# Substitutions in an antibody Fv against a Kingella kingae MmcQ family protein

The target, an MmcQ family protein from Kingella kingae: MAGTTHRPTIWCIARIFVDKIPTYAVYRHSSNRKWFAIVMQIAGTQIGLDDVDNLAVVNVKLLPEWITQLSGQHGFAPAYHMNKKHWLSVRLDNTLPSSQIVDLLKTGFEQTR

The starting Fv: VH: QVQLQESGPGLVKPSETLSLTCTVSGFSDSFALNHWVRQAPGKGLEWLGVISDLKFARYNTPFTSRLTISVDTSKNQFSLKLSSVTAADTAVYYCARRSMESDLHWGQGTLVTVSS VL: EIVLTQSPDFQSVTPKEKVTITCRASQSVENYLHWYQQKPDQSPKLLIKHASELVSGIPSRFSGSGSGTDFTLTINSLEAEDAATYYCQQRYGMPLTFGQGTKLEIK

The predicted pose of the binder on its target:
């Protein structure tokens, strides 16, 4: 099963750390339908990884001061197809501990409420 | 509630290294940004830099060669080292911390005087 | 670097009057503009976050407005305790920057 899924709560996205990572999924608040996270596959070349064909990422909405602080650091990439000032791609290839990714997702969830 | 306290020597000789520590109580589990800001006597606020609890640091441009900010999350501390100080580095130094769930909390500030 | 320019640098004000302080950014900071109050020998105190959000515990006589490049802090009925220096700060881009400050005194 591939393609877009509709997920209203932060609990639903946390399953990507124990289940198979979806090819593409949009996660929305149930109350206002705003996107708070988008899981997708990107080509490794889109972030300078010539040896990697596909890479799972989660796009997270963050305040600019976190995005500018984290940009260029290992485990992150400029947001693909999202406003790069408000969104950041987080690698789902074990570059970062899942606990740190959950913390970033919690912030993105609160900022889109 | 979160509290921050700056500590370190109040007097530093020219050309030496200014070293300060900020101790944070009431630590949260959220990712945070840890800042240093200073204020020379009678002057405005100057942002020095930030370190995340993930240990990624960013420095204000004039300080990139002299400033190191570090964090020790196991001790709830972050620190500043400013090398090759001059009288122009005399200031009140503030630490400040913001978690993902809170606004910025400031320490009381500590005066550091650079003098022979 | 995003430069913040405040106006005025200094103002002497009669109690109960309305005070307006402006902050102009050299480029858009959207609404990531914050206002601080600093009294002598004290750390800065956050008054307004995100251009217009009043911080819990701050008196309602304080308000903020604006977006993009032009921002205003308003004190609707000045009280003696409001004598302080006020700073705007942007958190949109690195380095983080402050305005030069506006000092308010009571006549």
């Amino acid at each position: 099963m591939a393609g877009t899924t509709h997920r209203p709560t932060i609990w639903c996205i946390a399953r990507i750390f124990v289940d198979k990572i979806p090819t593409y999924a949009v996660y929305r608040h149930s109350s206002n339908r705003k996107w708070f996270a988008i899981v997708m596959q990107i080509a490794g070349t889109q972030i300078g990884l010539d040896d990697v064909d596909n890479l799972a990422v989660v796009n997270v909405k963050l305040l600019p001061e976190w995005i500018t602080q984290l940009s260029g650091q290992h485990g992150f990439a400029p947001a693909y197809h999202m406003n790069k000032k408000h969104w950041l791609s987080v690698r789902l290839d074990n570059t970062l501990p899942s606990s740190q990714i959950v913390d970033l997702l919690k912030t993105g969830f609160e900022q889109t409420r | 509630q979160v509290q921050l306290q700056e500590s370190g020597p109040g007097l530093v000789k020219p050309s030496e290294t200014l070293s300060l520590t900020c101790t944070v109580s009431g630590f949260s589990d959220s990712f945070a940004l840890n800042h240093w800001v200073r204020q020379a006597p009678g002057k405005g606020l100057e942002w020095l830099g930030v370190i995340s609890d993930l240990k990624f640091a960013r420095y204000n441009t004039p300080f990139t060669s002299r400033l190191t900010i570090s964090v020790d999350t196991s001790k709830n501390q972050f620190s500043l080292k400013l090398s090759s100080v001059t009288a122009a580095d005399t200031a009140v130094y503030y630490c400040a911390r913001r978690s993902m769930e809170s606004d910025l909390h400031w320490g009381q500030g500590t005066l550091v005087t650079v003098s022979s | 670097e995003i430069v913040l320019t405040q106006s005025p640098d200094f103002q002497s004000v009669t109690p109960k009057e309305k005070v307006t302080i402006t902050c102009r950014a050299s480029q858009s900071v959207e609404n990531y503009l914050h206002w601080y109050q600093q009294k002598p020998d004290q750390s800065p105190k956050l008054l307004i976050k995100h251009a217009s959000e009043l911080v819990s515990g701050i008196p309602s006589r304080f308000s903020g407005s604006g977006s993009g490049t032009d921002f205003t802090l308003t004190i609707n009925s000045l009280e003696a305790e409001d004598a302080a220096t006020y700073y705007c700060q942007q958190r949109y881009g690195m380095p983080l920057t402050f305005g030069q400050g506006t000092k308010l005194e009571i006549k």

The site spanned two helical stretches of the target, P64 to L70 and Q100 to Q111, plus loop residues including Q73, F76, K85 and H86. Numbering is sequential along each chain and follows no antibody scheme. All structures and binding effects here were computed, not measured.

## Around target E65 and Q69

The first variant combined heavy-chain I to L at position 51 and R to K at position 98. The isoleucine had grazed target Q69, while the arginine had formed a salt bridge with target E65 and rested against W66. Binding-wise, the variant was predicted to be severely impaired. No reliable pose emerged, so the cost of these two conservative substitutions could not be explained or assigned to either.

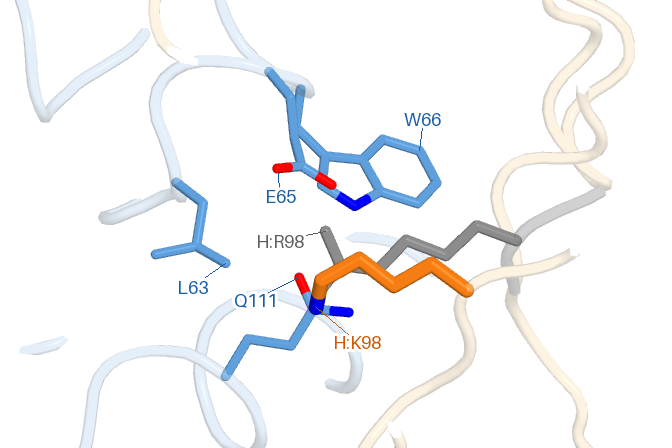
Heavy-chain R to K at position 98 near target E65 and W66, with the old side chain gray, the new one orange and target residues blue. Dashes in these pictures mark polar contacts in a single prediction; a bond that most other predictions lack is treated as absent in the text.

Next came heavy-chain F to K at position 56 with light-chain M to Y at position 94. The phenylalanine had lain against target L70, Q73 and F76, its backbone bonded to Q69, which the methionine also touched. Predicted affinity turned out higher, and the pair became the baseline.

The lysine kept that backbone bond and added hydrogen bonds to the backbone of target T68 and S71. The tyrosine bonded to the backbone of target E65 and covered E65, T68 and Q69. Satisfying exposed backbone groups probably helped, though neither substitution was tested alone.

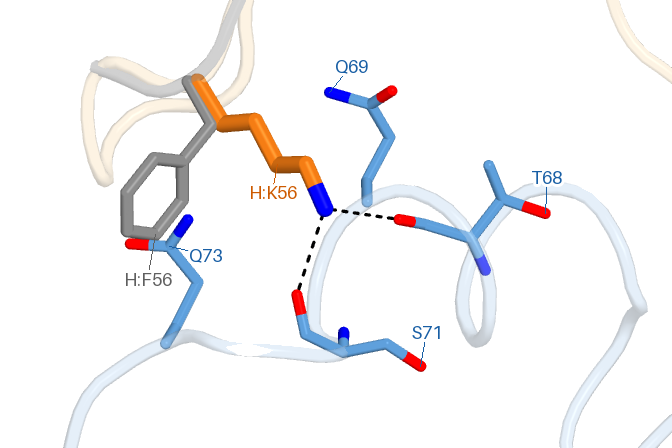
Heavy-chain F to K at position 56 with target T68, Q69, S71 and Q73, the old binder overlaid on the new pose.

## The light-chain flank

Light-chain Y to V at position 32 replaced a ring that sat against target L63, P64 and H86. The variant's modelled affinity decreased, and it was dropped. Valine touched only target E65, apparently too short to cover the same patch.

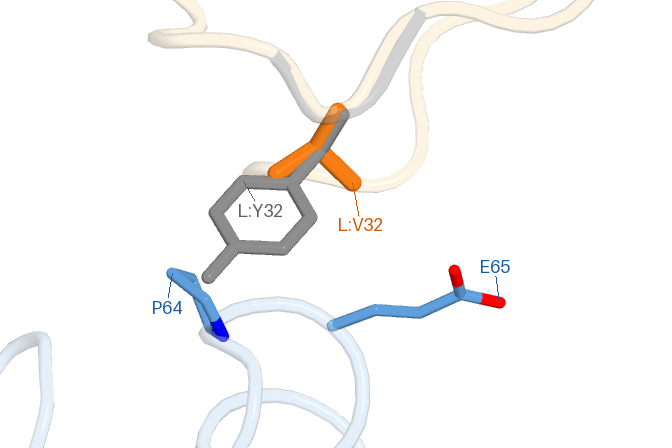
Light-chain Y to V at position 32 with target P64 and E65, the old binder overlaid on the new pose.

Light-chain V to L at position 55 altered a residue with no consistent target contact. This variant was expected to bind more weakly than the baseline, so valine stayed. Leucine made no stable contact either. Heavy-chain S30 lost its hydrogen bond to target D103, but nothing local explained the result.

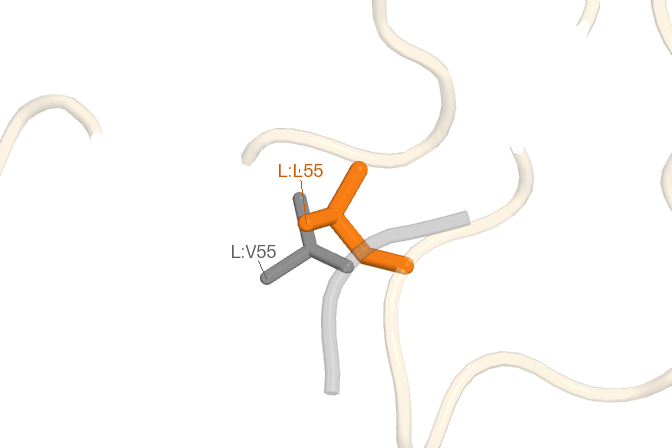
Light-chain V to L at position 55, with no target residue near enough to draw.

## Across the two target helices

Heavy-chain E to L at position 101 replaced a carboxylate lying close to another, target D103. In the prediction, binding improved, and the substitution joined the baseline. Leucine settled against target K106 and T107, plausibly exchanging charge repulsion for nonpolar contact.

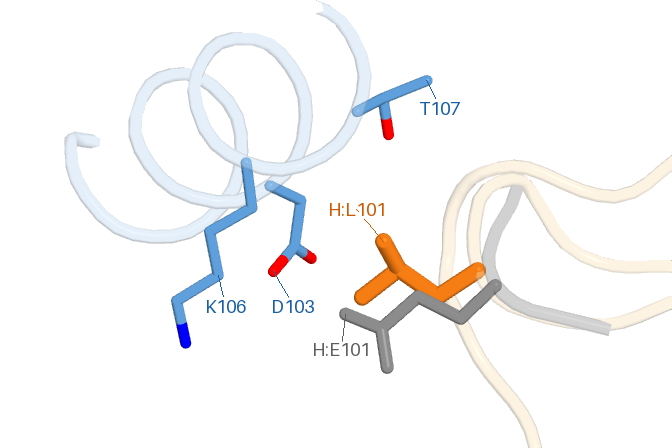
Heavy-chain E to L at position 101 with target D103, K106 and T107.

Heavy-chain A to L at position 32 enlarged a residue that only brushed target W66. Computed affinity came out about the same, and alanine was retained. Leucine's contact was just as marginal, suggesting that the added bulk found little target surface.

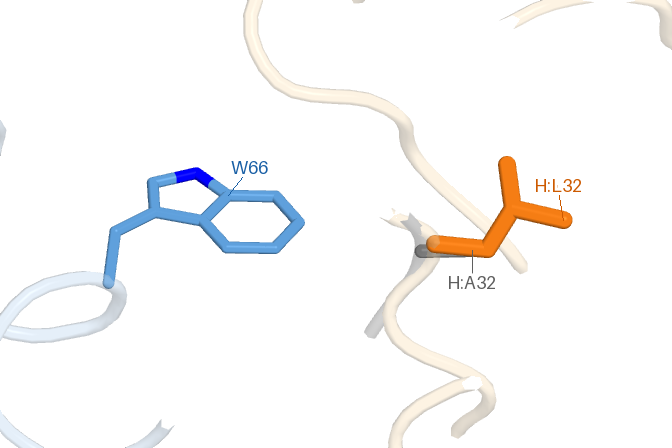
Heavy-chain A to L at position 32 beside target W66.

Light-chain R to N at position 91 shortened a side chain resting on target E65. Predicted affinity was maintained, and the baseline stood. Asparagine hydrogen-bonded to that glutamate, as did heavy-chain H35, so neutral donors may have compensated for the lost charge.

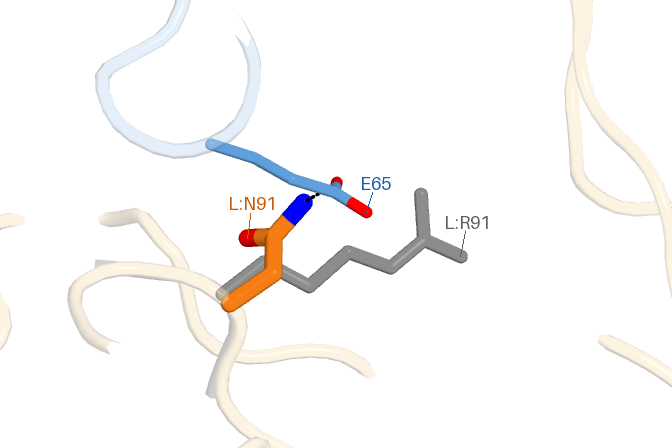
Light-chain R to N at position 91 beside target E65.

Heavy-chain L to E at position 33 was paired with light-chain Y to D at position 92. The leucine had nestled among target E65, W66 and Q69, and the tyrosine had held target K85 through packing and a backbone hydrogen bond. The pair was expected to bind far more weakly and was discarded. It gave no dependable pose. Burying a carboxylate beside target E65 was a plausible cause, although this variant could not separate the two changes.

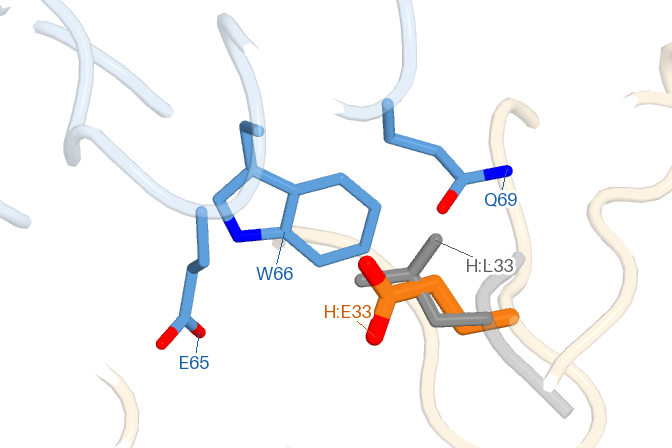
Heavy-chain L to E at position 33 with target E65, W66 and Q69.

Heavy-chain M to Y at position 100 changed a residue touching target L62, W66, L104 and T107. Binding-wise, the modelled variant was essentially unchanged, and it was not adopted. Tyrosine gave up target L62, reached L70 and D103, and hydrogen-bonded to target Q100 and, through its backbone, T107. Meanwhile, heavy-chain F31 lost target F76 and L104, so the two rings may have competed for one surface.

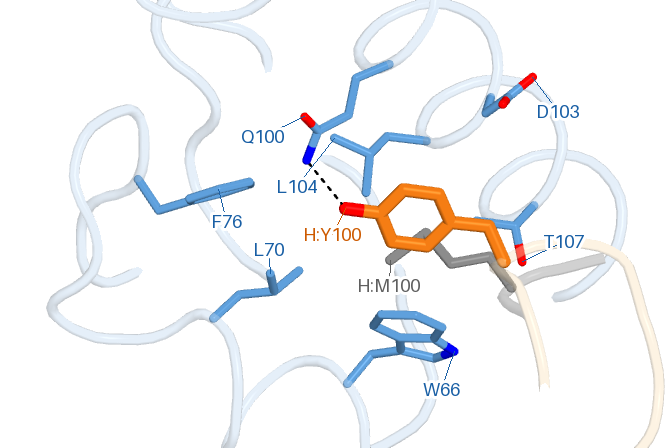
Heavy-chain M to Y at position 100 with target W66, L70, Q100, D103, L104 and T107.

Heavy-chain R to G at position 98 removed the side chain salt-bridged to target E65. Predicted affinity proved about the same, and arginine remained. Glycine merely skimmed target W66. The bridge therefore seemed dispensable in this baseline, perhaps because pairing charges barely repaid the cost of stripping their water.

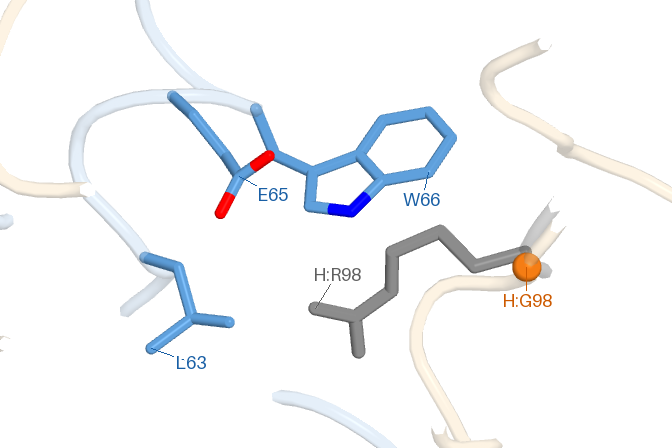
Heavy-chain R to G at position 98 with target L63, E65 and W66.

## CDR-H1, CDR-H2 and their neighbours

Heavy-chain A to F at position 32 put a ring at the site that brushed target W66. The variant's computed affinity increased, and it became the baseline. Phenylalanine itself still hardly met the target, but adjacent heavy-chain F31 gained contact with target D103. The ring may have braced the loop in a way leucine had not.

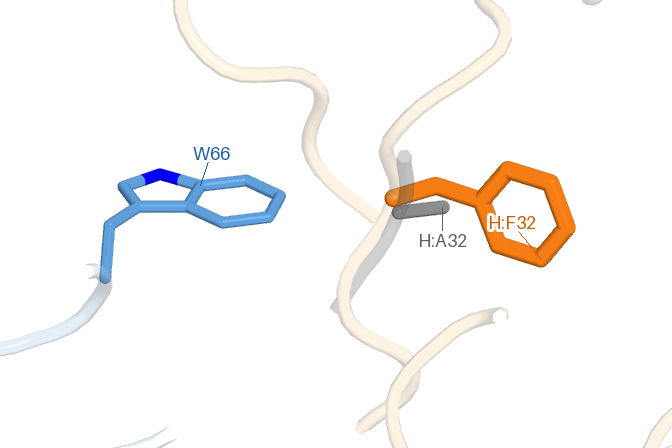
Heavy-chain A to F at position 32 beside target W66.

Heavy-chain D to E at position 29 came with light-chain Y to S at position 92. The aspartate had no lasting target contact, while the tyrosine held target K85. The variant was expected to bind about as tightly as the baseline and was set aside. Glutamate approached the like-charged target D103, and serine left K85 and only grazed target P64. Both positions appeared tolerant, unless their effects cancelled.

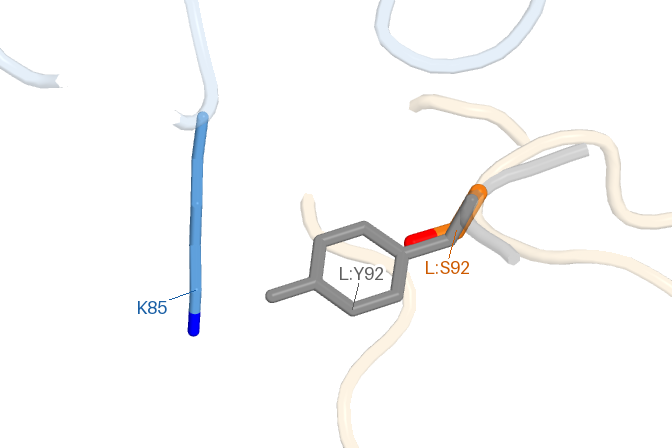
Light-chain Y to S at position 92 beside target K85.

Another variant joined heavy-chain F to V at position 31 and S to R at position 52. The phenylalanine had spanned target W66, L70, F76, Q100, D103 and L104, whereas the serine scarcely reached Q69. Predicted binding was heavily impaired, and neither change was kept. Valine retained only target W66 and Q100, while arginine met target L70 and hydrogen-bonded to Q73. Uncovering the hydrophobic patch was a likely cost, but arginine may also have crowded heavy-chain L54 and R58, which both lost contacts.

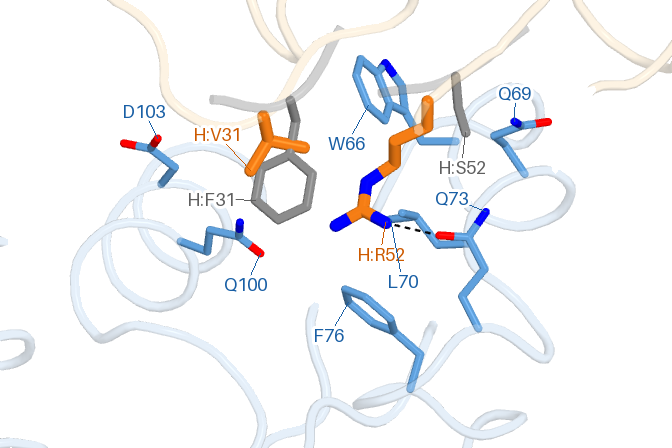
Heavy-chain F to V at position 31 and S to R at position 52 with target W66, L70, Q73, F76 and Q100.

Heavy-chain K to N at position 56 accompanied heavy-chain R to V at position 98. The lysine had bonded to target T68, Q69 and S71, and the arginine to E65. Modelled affinity turned out lower, leaving the baseline in place. Asparagine engaged only target Q69, and valine hardly touched W66. Since glycine had been tolerated at heavy-chain position 98, losing lysine's reach seemed the likelier cause, though a penalty from branched valine remained possible.

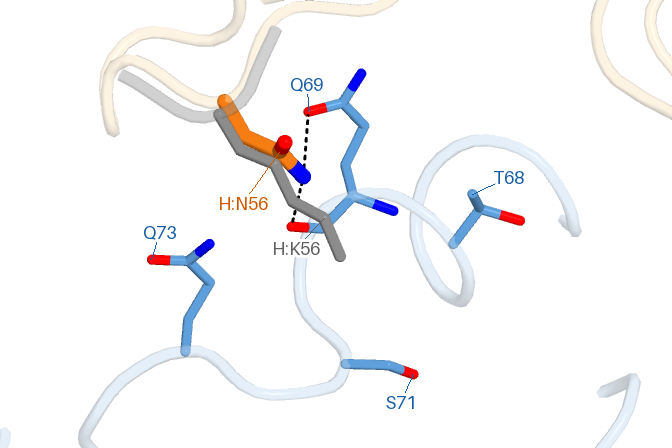
Heavy-chain K to N at position 56 with target T68, Q69, S71 and Q73.

Heavy-chain V to Q at position 50 changed a residue at the fringe of target Q69. Predicted affinity decreased sharply, so valine stayed. Glutamine's own contact remained slight, while heavy-chain R58 lost its hold on target Q69 and heavy-chain K56 rearranged its bonding there. The longer, polar side chain may have disturbed its neighbours.

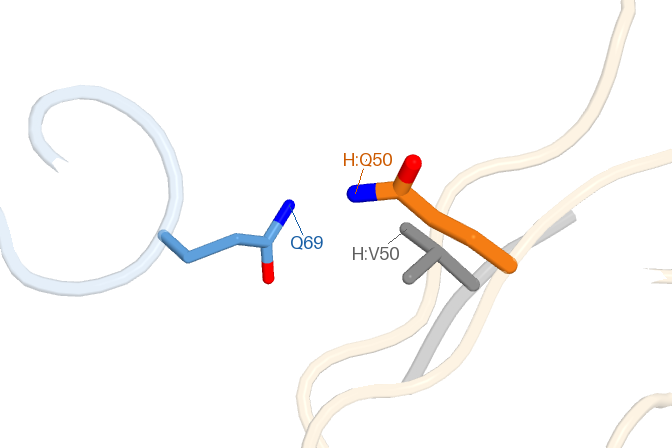
Heavy-chain V to Q at position 50 beside target Q69.

## CDR-H3 and CDR-L3

Heavy-chain S to G at position 99 was combined with heavy-chain M to L at position 100. The serine had glanced off target W66, and the methionine had lain on W66, L104 and T107. The variant was expected to bind more tightly and became the baseline. Glycine's backbone hydrogen-bonded to target W66, while leucine preserved the methionine's contacts and added target D103. Backbone freedom and a snugger aliphatic fit could each have contributed.

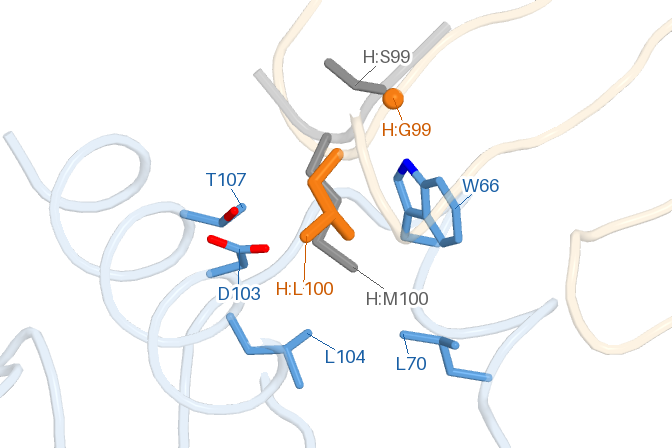
Heavy-chain S to G at position 99 and M to L at position 100 with target W66, D103, L104 and T107.

Light-chain Y to D at position 92, this time alone, replaced the ring lying against target K85. Computed binding was about unchanged, and tyrosine stayed. Both the aspartate and light-chain E30 formed salt bridges with target K85, perhaps offsetting lost packing. This tolerance pointed to the glutamate at heavy-chain position 33 as the problem in the earlier pair, although the baseline had since changed.

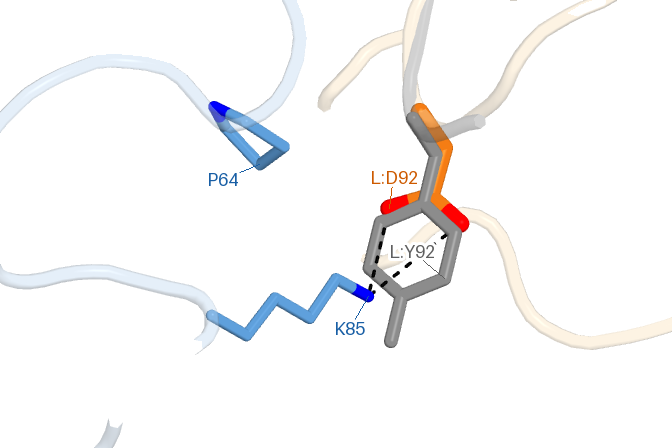
Light-chain Y to D at position 92 with target P64 and K85.

## The whole interface

The best design was predicted to bind far better than the start, with a confidently modelled interface. Its new residues were heavy-chain F32, K56, G99, L100 and L101, and light-chain Y94.

Its sequence: VH: QVQLQESGPGLVKPSETLSLTCTVSGFSDSFFLNHWVRQAPGKGLEWLGVISDLKKARYNTPFTSRLTISVDTSKNQFSLKLSSVTAADTAVYYCARRGLLSDLHWGQGTLVTVSS VL: EIVLTQSPDFQSVTPKEKVTITCRASQSVENYLHWYQQKPDQSPKLLIKHASELVSGIPSRFSGSGSGTDFTLTINSLEAEDAATYYCQQRYGYPLTFGQGTKLEIK

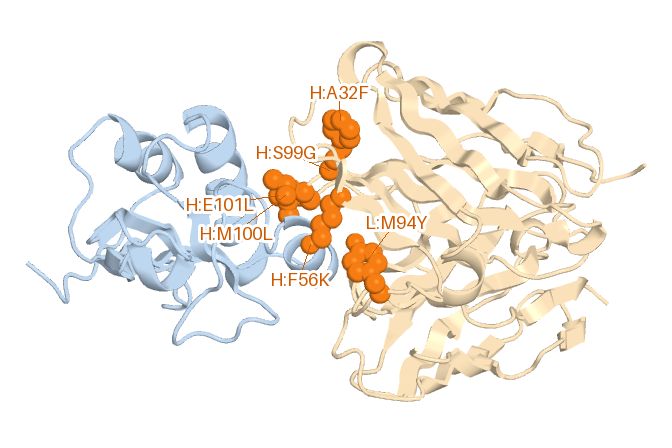
The final complex, with the target pale blue, the binder pale orange and side chains that differ from the start as orange spheres.

The predictions favored nonpolar cover over target W66, L70, F76, L104 and T107, supplied by heavy-chain F31, L33, L100 and L101. Nearby, they preferred an aromatic ring at heavy-chain position 32, and heavy-chain G99 together with L100. Along target E65 to S71, they favored long hydrogen-bond donors that reached the backbone, namely heavy-chain K56 paired with light-chain Y94. Light-chain Y32 suited the patch around target P64 and H86.

Salt bridges seemed to matter less, since removing one at target E65 or adding them at K85 changed little. The predictions argued against acidic heavy-chain residues at position 101 and probably 33, a small side chain at light-chain position 32 and probably heavy-chain position 31, and glutamine at heavy-chain position 50. Even conservative changes away from the target, such as leaucine-for-valine at light-chain position 55, could lower predicted affinity.